User: The target is a PRD domain-containing protein from Bacillales, possibly a single domain of it: MKIDREVQLLERAISQSDYPQARKIIELHIDKFKKQFVRSTLSMEALALVNVVLNFHGDADNKDVYSRETLLIIQHINKLARDFRFAEIKRFSFLQKELLSNPKIYDALSSDAKALIAPPTKES

The starting binder is an antibody Fv: VH: EVQLVESGGGLVKPGGSLKLSCAASGFTFSSYGMSWVRQTPEKRLEWVAMILSSEGSGYYPDSVKGRFTISRDNAKNTLYLQMSSLRSEDTAMYYCARFDSEYGLDYWGQGTLVTVSS VL: DIQMTQSPASQSASLGESVTITCLASQTVVSELAWYQQKPGKSPQLLIYAASNLADGVPSRFSGSGSGTKFSFKISSLQAEDFVSYYCQQSDFAPLTFGGGTKLEIK

This is the structural model for those sequences.
């Protein structure tokens, strides 16, 4: 059994909340993290950051789409939807309205969450 | 042009089962939550089930939990309510309703009558 | 569960009068309170959403107000077609719950 060194370094940086270092590790080894079998070995938080960096290098316009904070916000909104927490999802999504005005972030929500909150508008 | 058409109601004995359908048209069905609401003979409105836009699990009040199952087939634009262990208090007009994130339950079908009687 | 207590259960009034219907929630409802009209033999029709907003095509004689636990629905200058039933409904918390209804009858 072989533990991938770059995966290990990434997971350590994330466990220490050192997201600048985690992003640097991903960028320096971007070809490795493009491989699906490598991504399948990552923690959820590491996978989310890798996806953000890959979007940036692929063709994504939104460099902050999958930051740790953004992923946690998306996950929280999706959980509120799964739990049928209507008032909370509306209140929380309103507080995040600037973030959710980005179509890529809105499109990352589950279809269930999208059914409970309005699509992004230019200014809302 | 939003249309919701319920079917499958009828007379059933206590302990029996019945499956209701709701055919939806005039909107992107897979983008909306859907609900079943019933109206008793006393004219009280009771929400009985809701499903979000995915074909996932529904949510139910305690009065029907474990006996009713809401489901949807997004390819067929159809909502379902499987009712089992029916009781006389389940006698009602059953409405299919669309859930809009801004307006709530904004479009309702014409209803289908379910009568549970010996 | 949020219990919605709607009053009165029935109300008599004359054409041109105004009436007010009240819904009390058993705990705070933030903003997702709706009012429905139901004519005999028909399904409910949305009149007011988010406590105070008129749905499309609803005459301006209908209005809603309130927040927290107390919500009011008012019809000004009653018309003949207004003597039907009305329901409040909250959608902030599952299960969604309705008031018991108010039947408006002409004197």

How does it sit?

Advisor: All structures and effects on binding here are a model's predictions, presumably reasonable but not measured. Numbering runs sequentially along each chain, not by an antibody scheme.

Heavy-chain M50, L52 and Y59 gather around target F84, while heavy-chain M50 and light-chain L96 touch target F86. Heavy-chain L52, F99 and S101 meet target L116. Among the polar contacts, heavy-chain S53 and S54 hydrogen-bond to target D112, and light-chain E32 forms a salt bridge with target K90.

User: What happens with heavy-chain Y32N and S53K?

Advisor: Y32 grazes target A115, and S53 hydrogen-bonds to target S111 and D112. The modelled interface deteriorates, and the mutant has no reliable pose. Lysine may be too long to replace serine's close bonds, though Y32N could also be responsible.

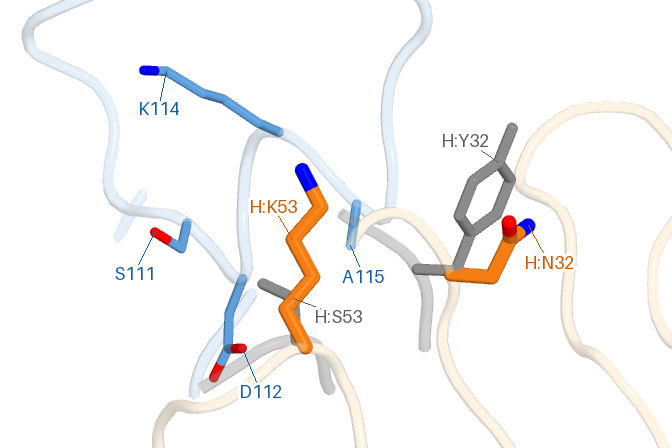
Heavy-chain S53K and Y32N near target S111, D112 and A115, with old side chains gray, new ones orange and target residues blue. Only one of the repeated predictions is pictured each time, with dashes for its possible hydrogen bonds; some don't hold up in repeat predictions, and the text doesn't count them.

User: And light-chain L96A?

Advisor: L96, in CDR-L3, rests against target F86. The modelled interface holds about level, so the start remains the running best. Alanine makes no lasting contact, and heavy-chain M50 loses target F84, but light-chain A94 now touches target F86, perhaps compensating.

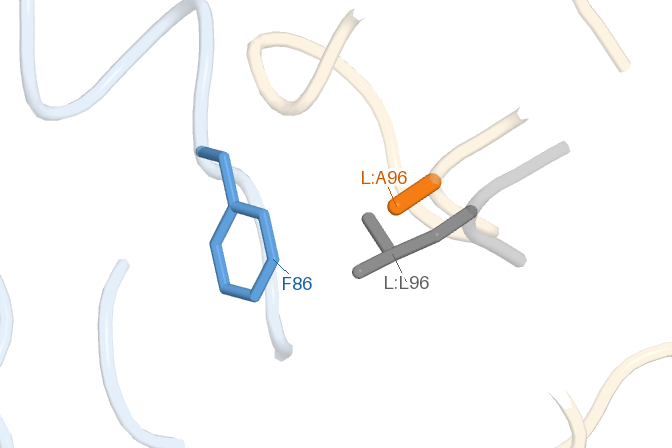
Light-chain L96A beside target F86.

User: What about heavy-chain M50A?

Advisor: M50, in CDR-H2, lies against target F84 and F86. With alanine, the modelled interface deteriorates sharply, and no dependable pose emerges. Methionine's long, flexible side chain probably fills space between the rings that a methyl group leaves empty.

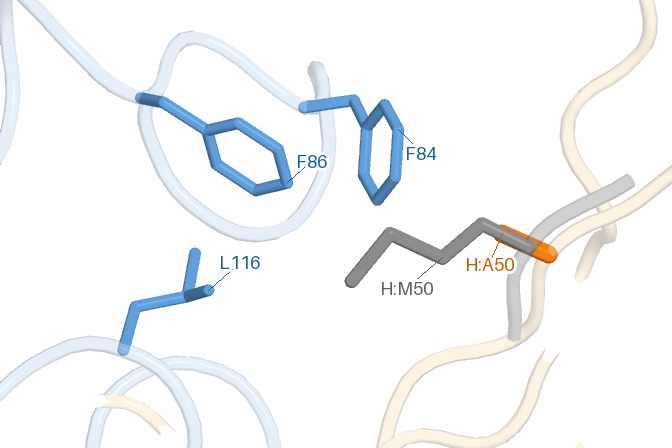
Heavy-chain M50A with target F84, F86 and L116.

User: How do heavy-chain L52K, S57G, G58Y and Y59L fare together?

Advisor: All lie in CDR-H2. L52 contacts target A81, F84, D112 and L116; Y59 leans on target F84, which S57 and G58 only brush. There is a large deterioration in the modelled interface, and the mutant cannot be placed with confidence. A charge in leucine's mostly hydrophobic surroundings is a plausible cause, but no mutation is isolated.

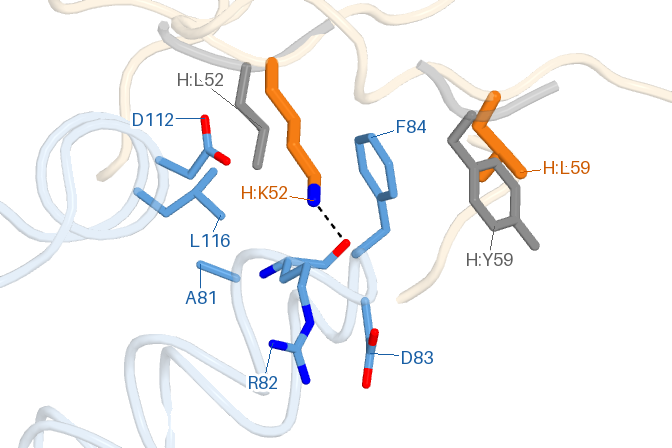
Heavy-chain L52K and Y59L near target A81, F84, D112 and L116.

User: Take heavy-chain Y59F, F99W and S101W with light-chain D92V.

Advisor: Y59 touches target F84, and F99 target L116. S101 meets target L116 and I117, its backbone bonding to target K90. D92 lies against target A87, with a hydrogen bond between their backbones. This combination makes the modelled interface deteriorate and leaves the pose uncertain. The tryptophans might crowd CDR-H3, although the other mutations may contribute.

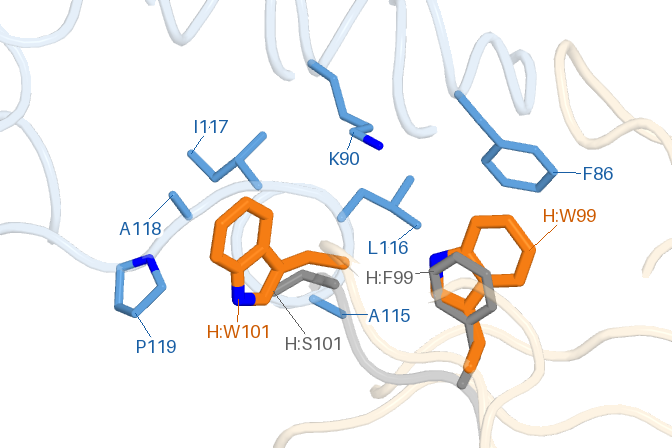
Heavy-chain S101W and F99W near target F86, K90, L116 and I117.

User: What of heavy-chain L52F, F99S and S101I with light-chain V30I?

Advisor: The three heavy-chain residues all touch target L116, while V30 has no stable contact. The modelled interface deteriorates, without a trustworthy pose to inspect. Removing the ring at 99 while adding bulk at 52 and 101 may spoil the fit around target L116.

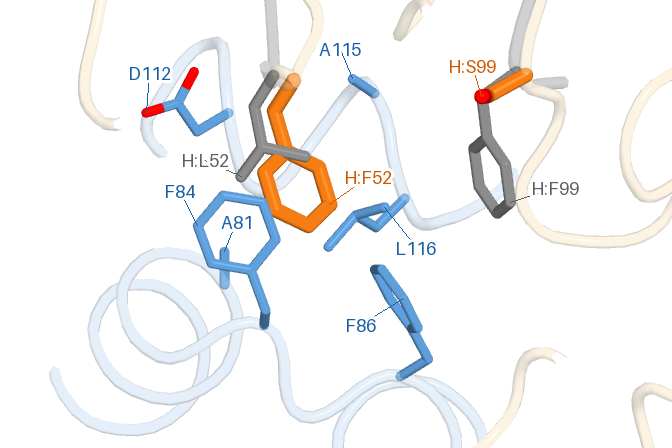
Heavy-chain L52F and F99S, laid onto the earlier design's pose, near target F84, F86 and L116.

User: And heavy-chain E55T, G58A, F99R and S101L?

Advisor: E55 makes no persistent contact, G58 skims target F84, and F99 and S101 meet target L116. Here the modelled interface deteriorates severely, so the start is still the running best. The pose is unresolved. Arginine against a hydrophobic surface is a reasonable suspect, but the group's result cannot judge each member.

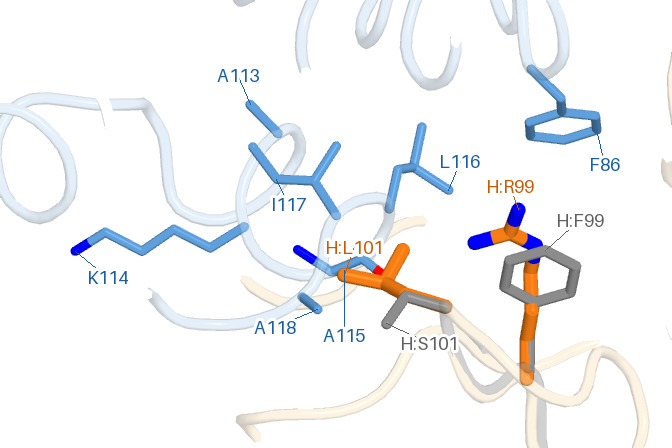
Heavy-chain S101L and F99R, laid onto the earlier design's pose, near target F86, L116 and I117.

User: What does light-chain L96T do?

Advisor: It replaces the leucine against target F86. The modelled interface is essentially unchanged, and the mutation is not kept. Threonine still touches that ring, joined by light-chain A94. Since alanine is also tolerated, position 96 seems not to need a large side chain.

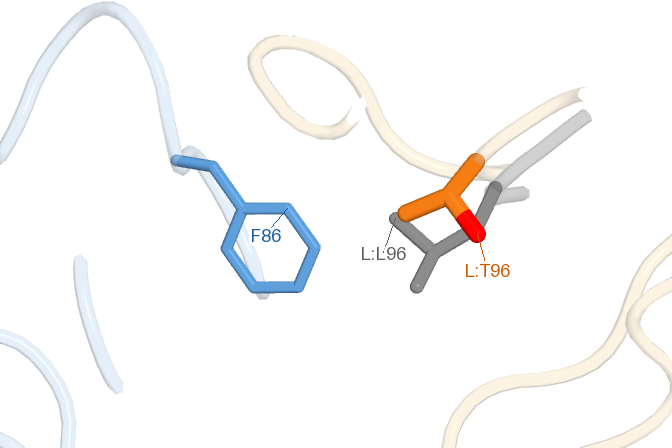
Light-chain L96T beside target F86.

User: How about light-chain D92M?

Advisor: D92 touches target A87 and bonds to it backbone to backbone. The modelled interface improves, making this mutant the running best. Methionine preserves those contacts and also reaches target K90. Its flexible side chain probably gains by lying along the hydrocarbon part of the lysine.

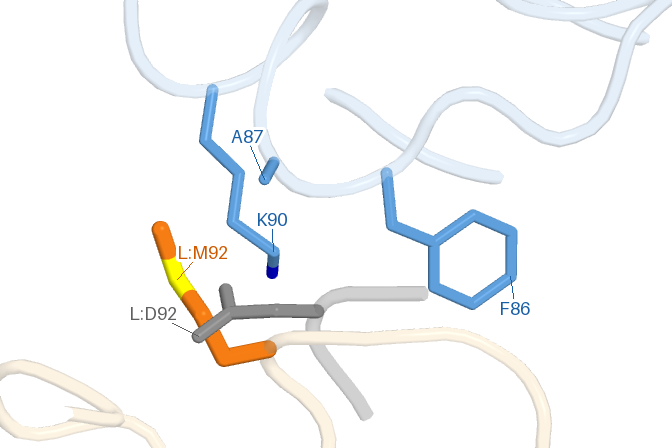
Light-chain D92M with target F86, A87 and K90.

User: On that background, what about heavy-chain S101L with light-chain S91V?

Advisor: S101 touches target L116 and I117, while S91 grazes target F86 and K90. The pair improves the modelled interface, and both enter the running best.

The pose shifts. L101 nestles against target F86, I89, K90 and L116, while V91 only brushes target F86 and A87. Heavy-chain F99 gains target F86, and heavy-chain E55 replaces S53 in bonding to target S111. Leucine filling a hydrophobic patch is the likeliest explanation, though it is not tested alone. Its earlier appearance in a deteriorating mutant may reflect its companions there.

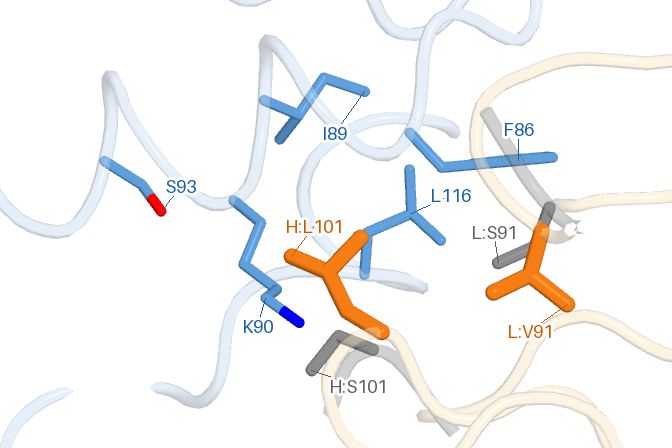
Heavy-chain S101L and light-chain S91V near target F86, I89, K90 and L116, with the old binder laid onto the new pose.

User: And heavy-chain E102T?

Advisor: E102, in CDR-H3, makes only glancing contact with target K90. The modelled interface stays much the same, and the running best keeps glutamate. Threonine's contact is equally faint, suggesting little depends on this side chain.

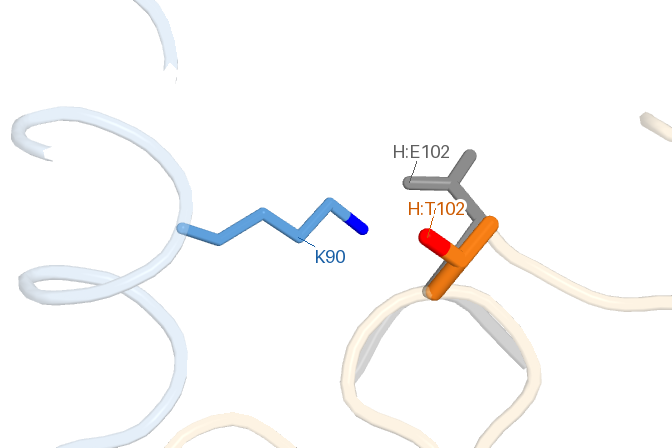
Heavy-chain E102T beside target K90.

User: What happens with heavy-chain F99L?

Advisor: F99 now packs against both target F86 and L116. Leucine makes the modelled interface deteriorate greatly, leaving no credible pose. This single mutation suggests that hydrophobicity is not enough: the size and flat shape of the ring probably matter.

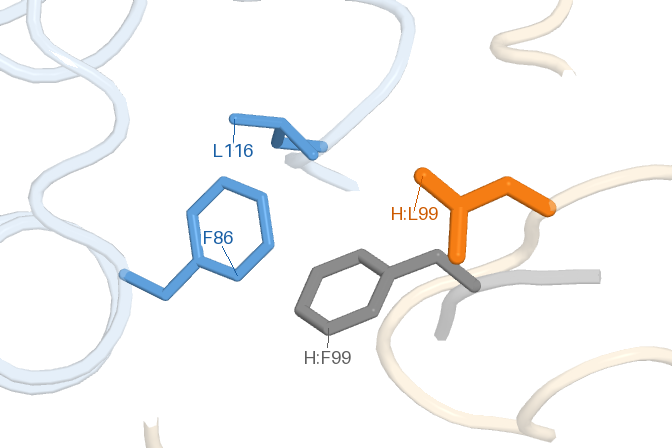
Heavy-chain F99L with target F86 and L116.

User: Consider heavy-chain S54E and G58I with light-chain M92D and A94K.

Advisor: In the running best, S54 has no regular partner and G58 skims target F84. M92 touches target A87 and bonds to the backbones of target F86 and A87; A94 touches target F84 and bonds to its backbone. The modelled interface improves, and all four mutations carry forward.

Their own contacts stay as they were. Nearby, heavy-chain S57 gains packing on target F84 and hydrogen bonds to target D112, while heavy-chain S53 and E55 lose some contacts. CDR-H2 may settle more favorably, but no single mutation can be credited, including the return to aspartate.

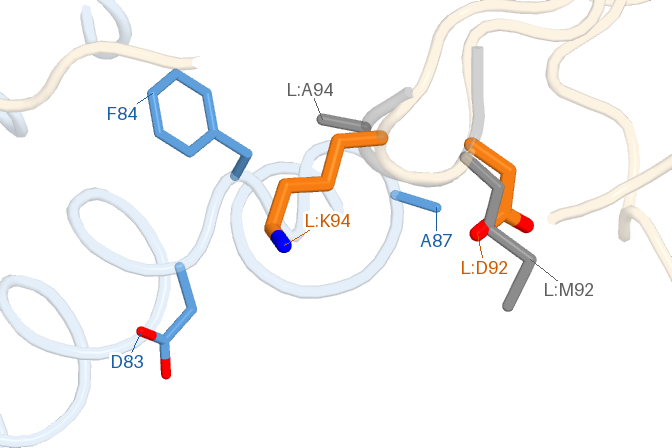
Light-chain M92D and A94K near target D83, F84 and A87.

User: What does heavy-chain E102T do in this setting?

Advisor: E102 now forms a salt bridge with target K90. The modelled interface shows no real change, so the running best stands. T102 bonds to that lysine through its backbone, and this may offset the lost charge pair.

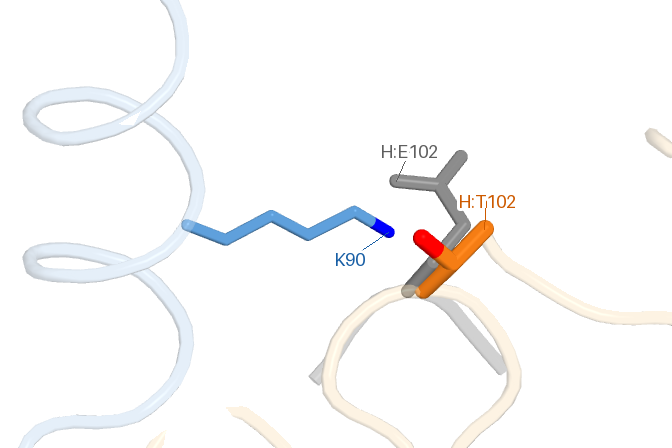
Heavy-chain E102T beside target K90, with the old binder laid onto the new pose.

User: And heavy-chain G56S with L101S?

Advisor: G56 brushes target D112, while L101 contacts target F86, I89, K90 and L116. A steep deterioration of the modelled interface follows.

S56 still only brushes target D112. S101 keeps target L116 and makes a backbone bond to target K90, but loses target F86 and I89. The pose moves, breaking backbone bonds from heavy-chain G33 to target A115 and from light-chain K94 to target F84. Lost leucine packing probably contributes, though replacing glycine could also strain CDR-H2.

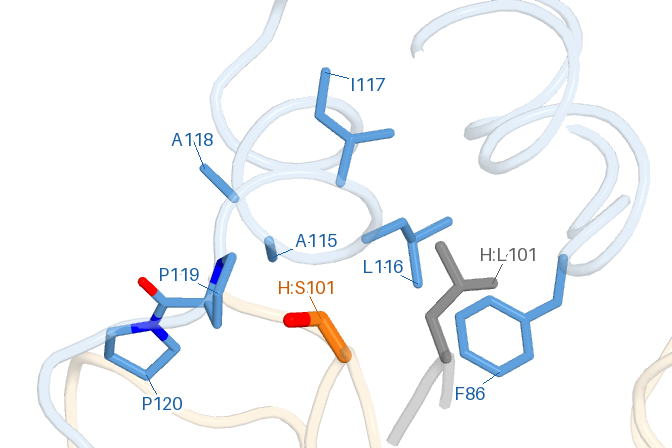
Heavy-chain L101S near target F86, A115, L116 and I117.

User: What about light-chain D92V?

Advisor: D92 rests on target A87 and bonds to the backbones of target F86 and A87. The modelled interface deteriorates, so aspartate stays. Valine makes the same contacts, which leaves the result unexplained. Methionine's earlier gain evidently does not extend to every hydrophobic residue in every background.

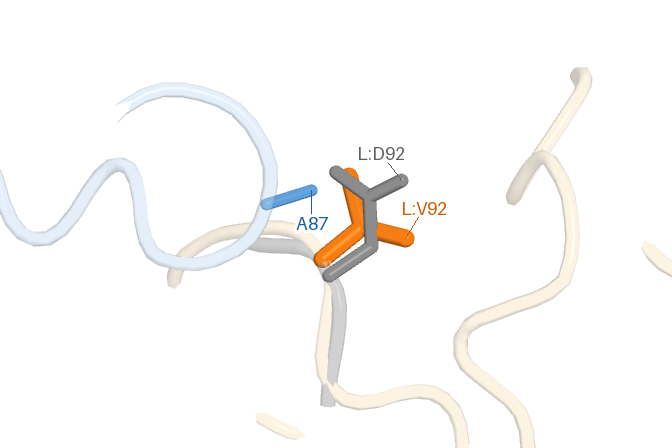
Light-chain D92V beside target A87.

User: Which design is best overall?

Advisor: The one carrying heavy-chain S54E, G58I and S101L with light-chain S91V and A94K, and with light-chain D92 restored: VH: EVQLVESGGGLVKPGGSLKLSCAASGFTFSSYGMSWVRQTPEKRLEWVAMILSEEGSIYYPDSVKGRFTISRDNAKNTLYLQMSSLRSEDTAMYYCARFDLEYGLDYWGQGTLVTVSS VL: DIQMTQSPASQSASLGESVTITCLASQTVVSELAWYQQKPGKSPQLLIYAASNLADGVPSRFSGSGSGTKFSFKISSLQAEDFVSYYCQQVDFKPLTFGGGTKLEIK

Its modelled interface is greatly improved over the start and is predicted with confidence.

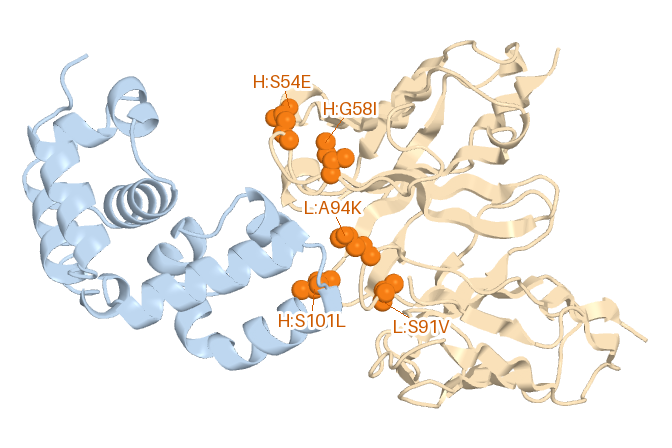
The final complex, with the target pale blue, the binder pale orange and side chains that differ from the start as orange spheres.

User: So what does this target want from a binder?

Advisor: The predictions favor close hydrophobic packing around target F84, F86, I89 and L116. The clearest needs are a long nonpolar side chain at heavy-chain 50, here methionine, and an aromatic ring at heavy-chain 99, here phenylalanine. Leucine at heavy-chain 101 also looks favorable, and heavy-chain L52 and Y59 cover target F84, though these are only tested in groups.

Around that core, the favored design bonds heavy-chain S53 and S57 to target D112, pairs light-chain E32 with target K90, and joins the backbones of light-chain 92 and 94 to those of target F84, F86 and A87. Light-chain 92 accommodates aspartate or methionine, while light-chain 96 and heavy-chain 102 tolerate smaller residues.

The predictions argue against shrinking heavy-chain M50 or F99 and against valine at light-chain 92. More tentatively, they disfavor returning heavy-chain L101 to serine, or putting charges or tryptophans into the hydrophobic core.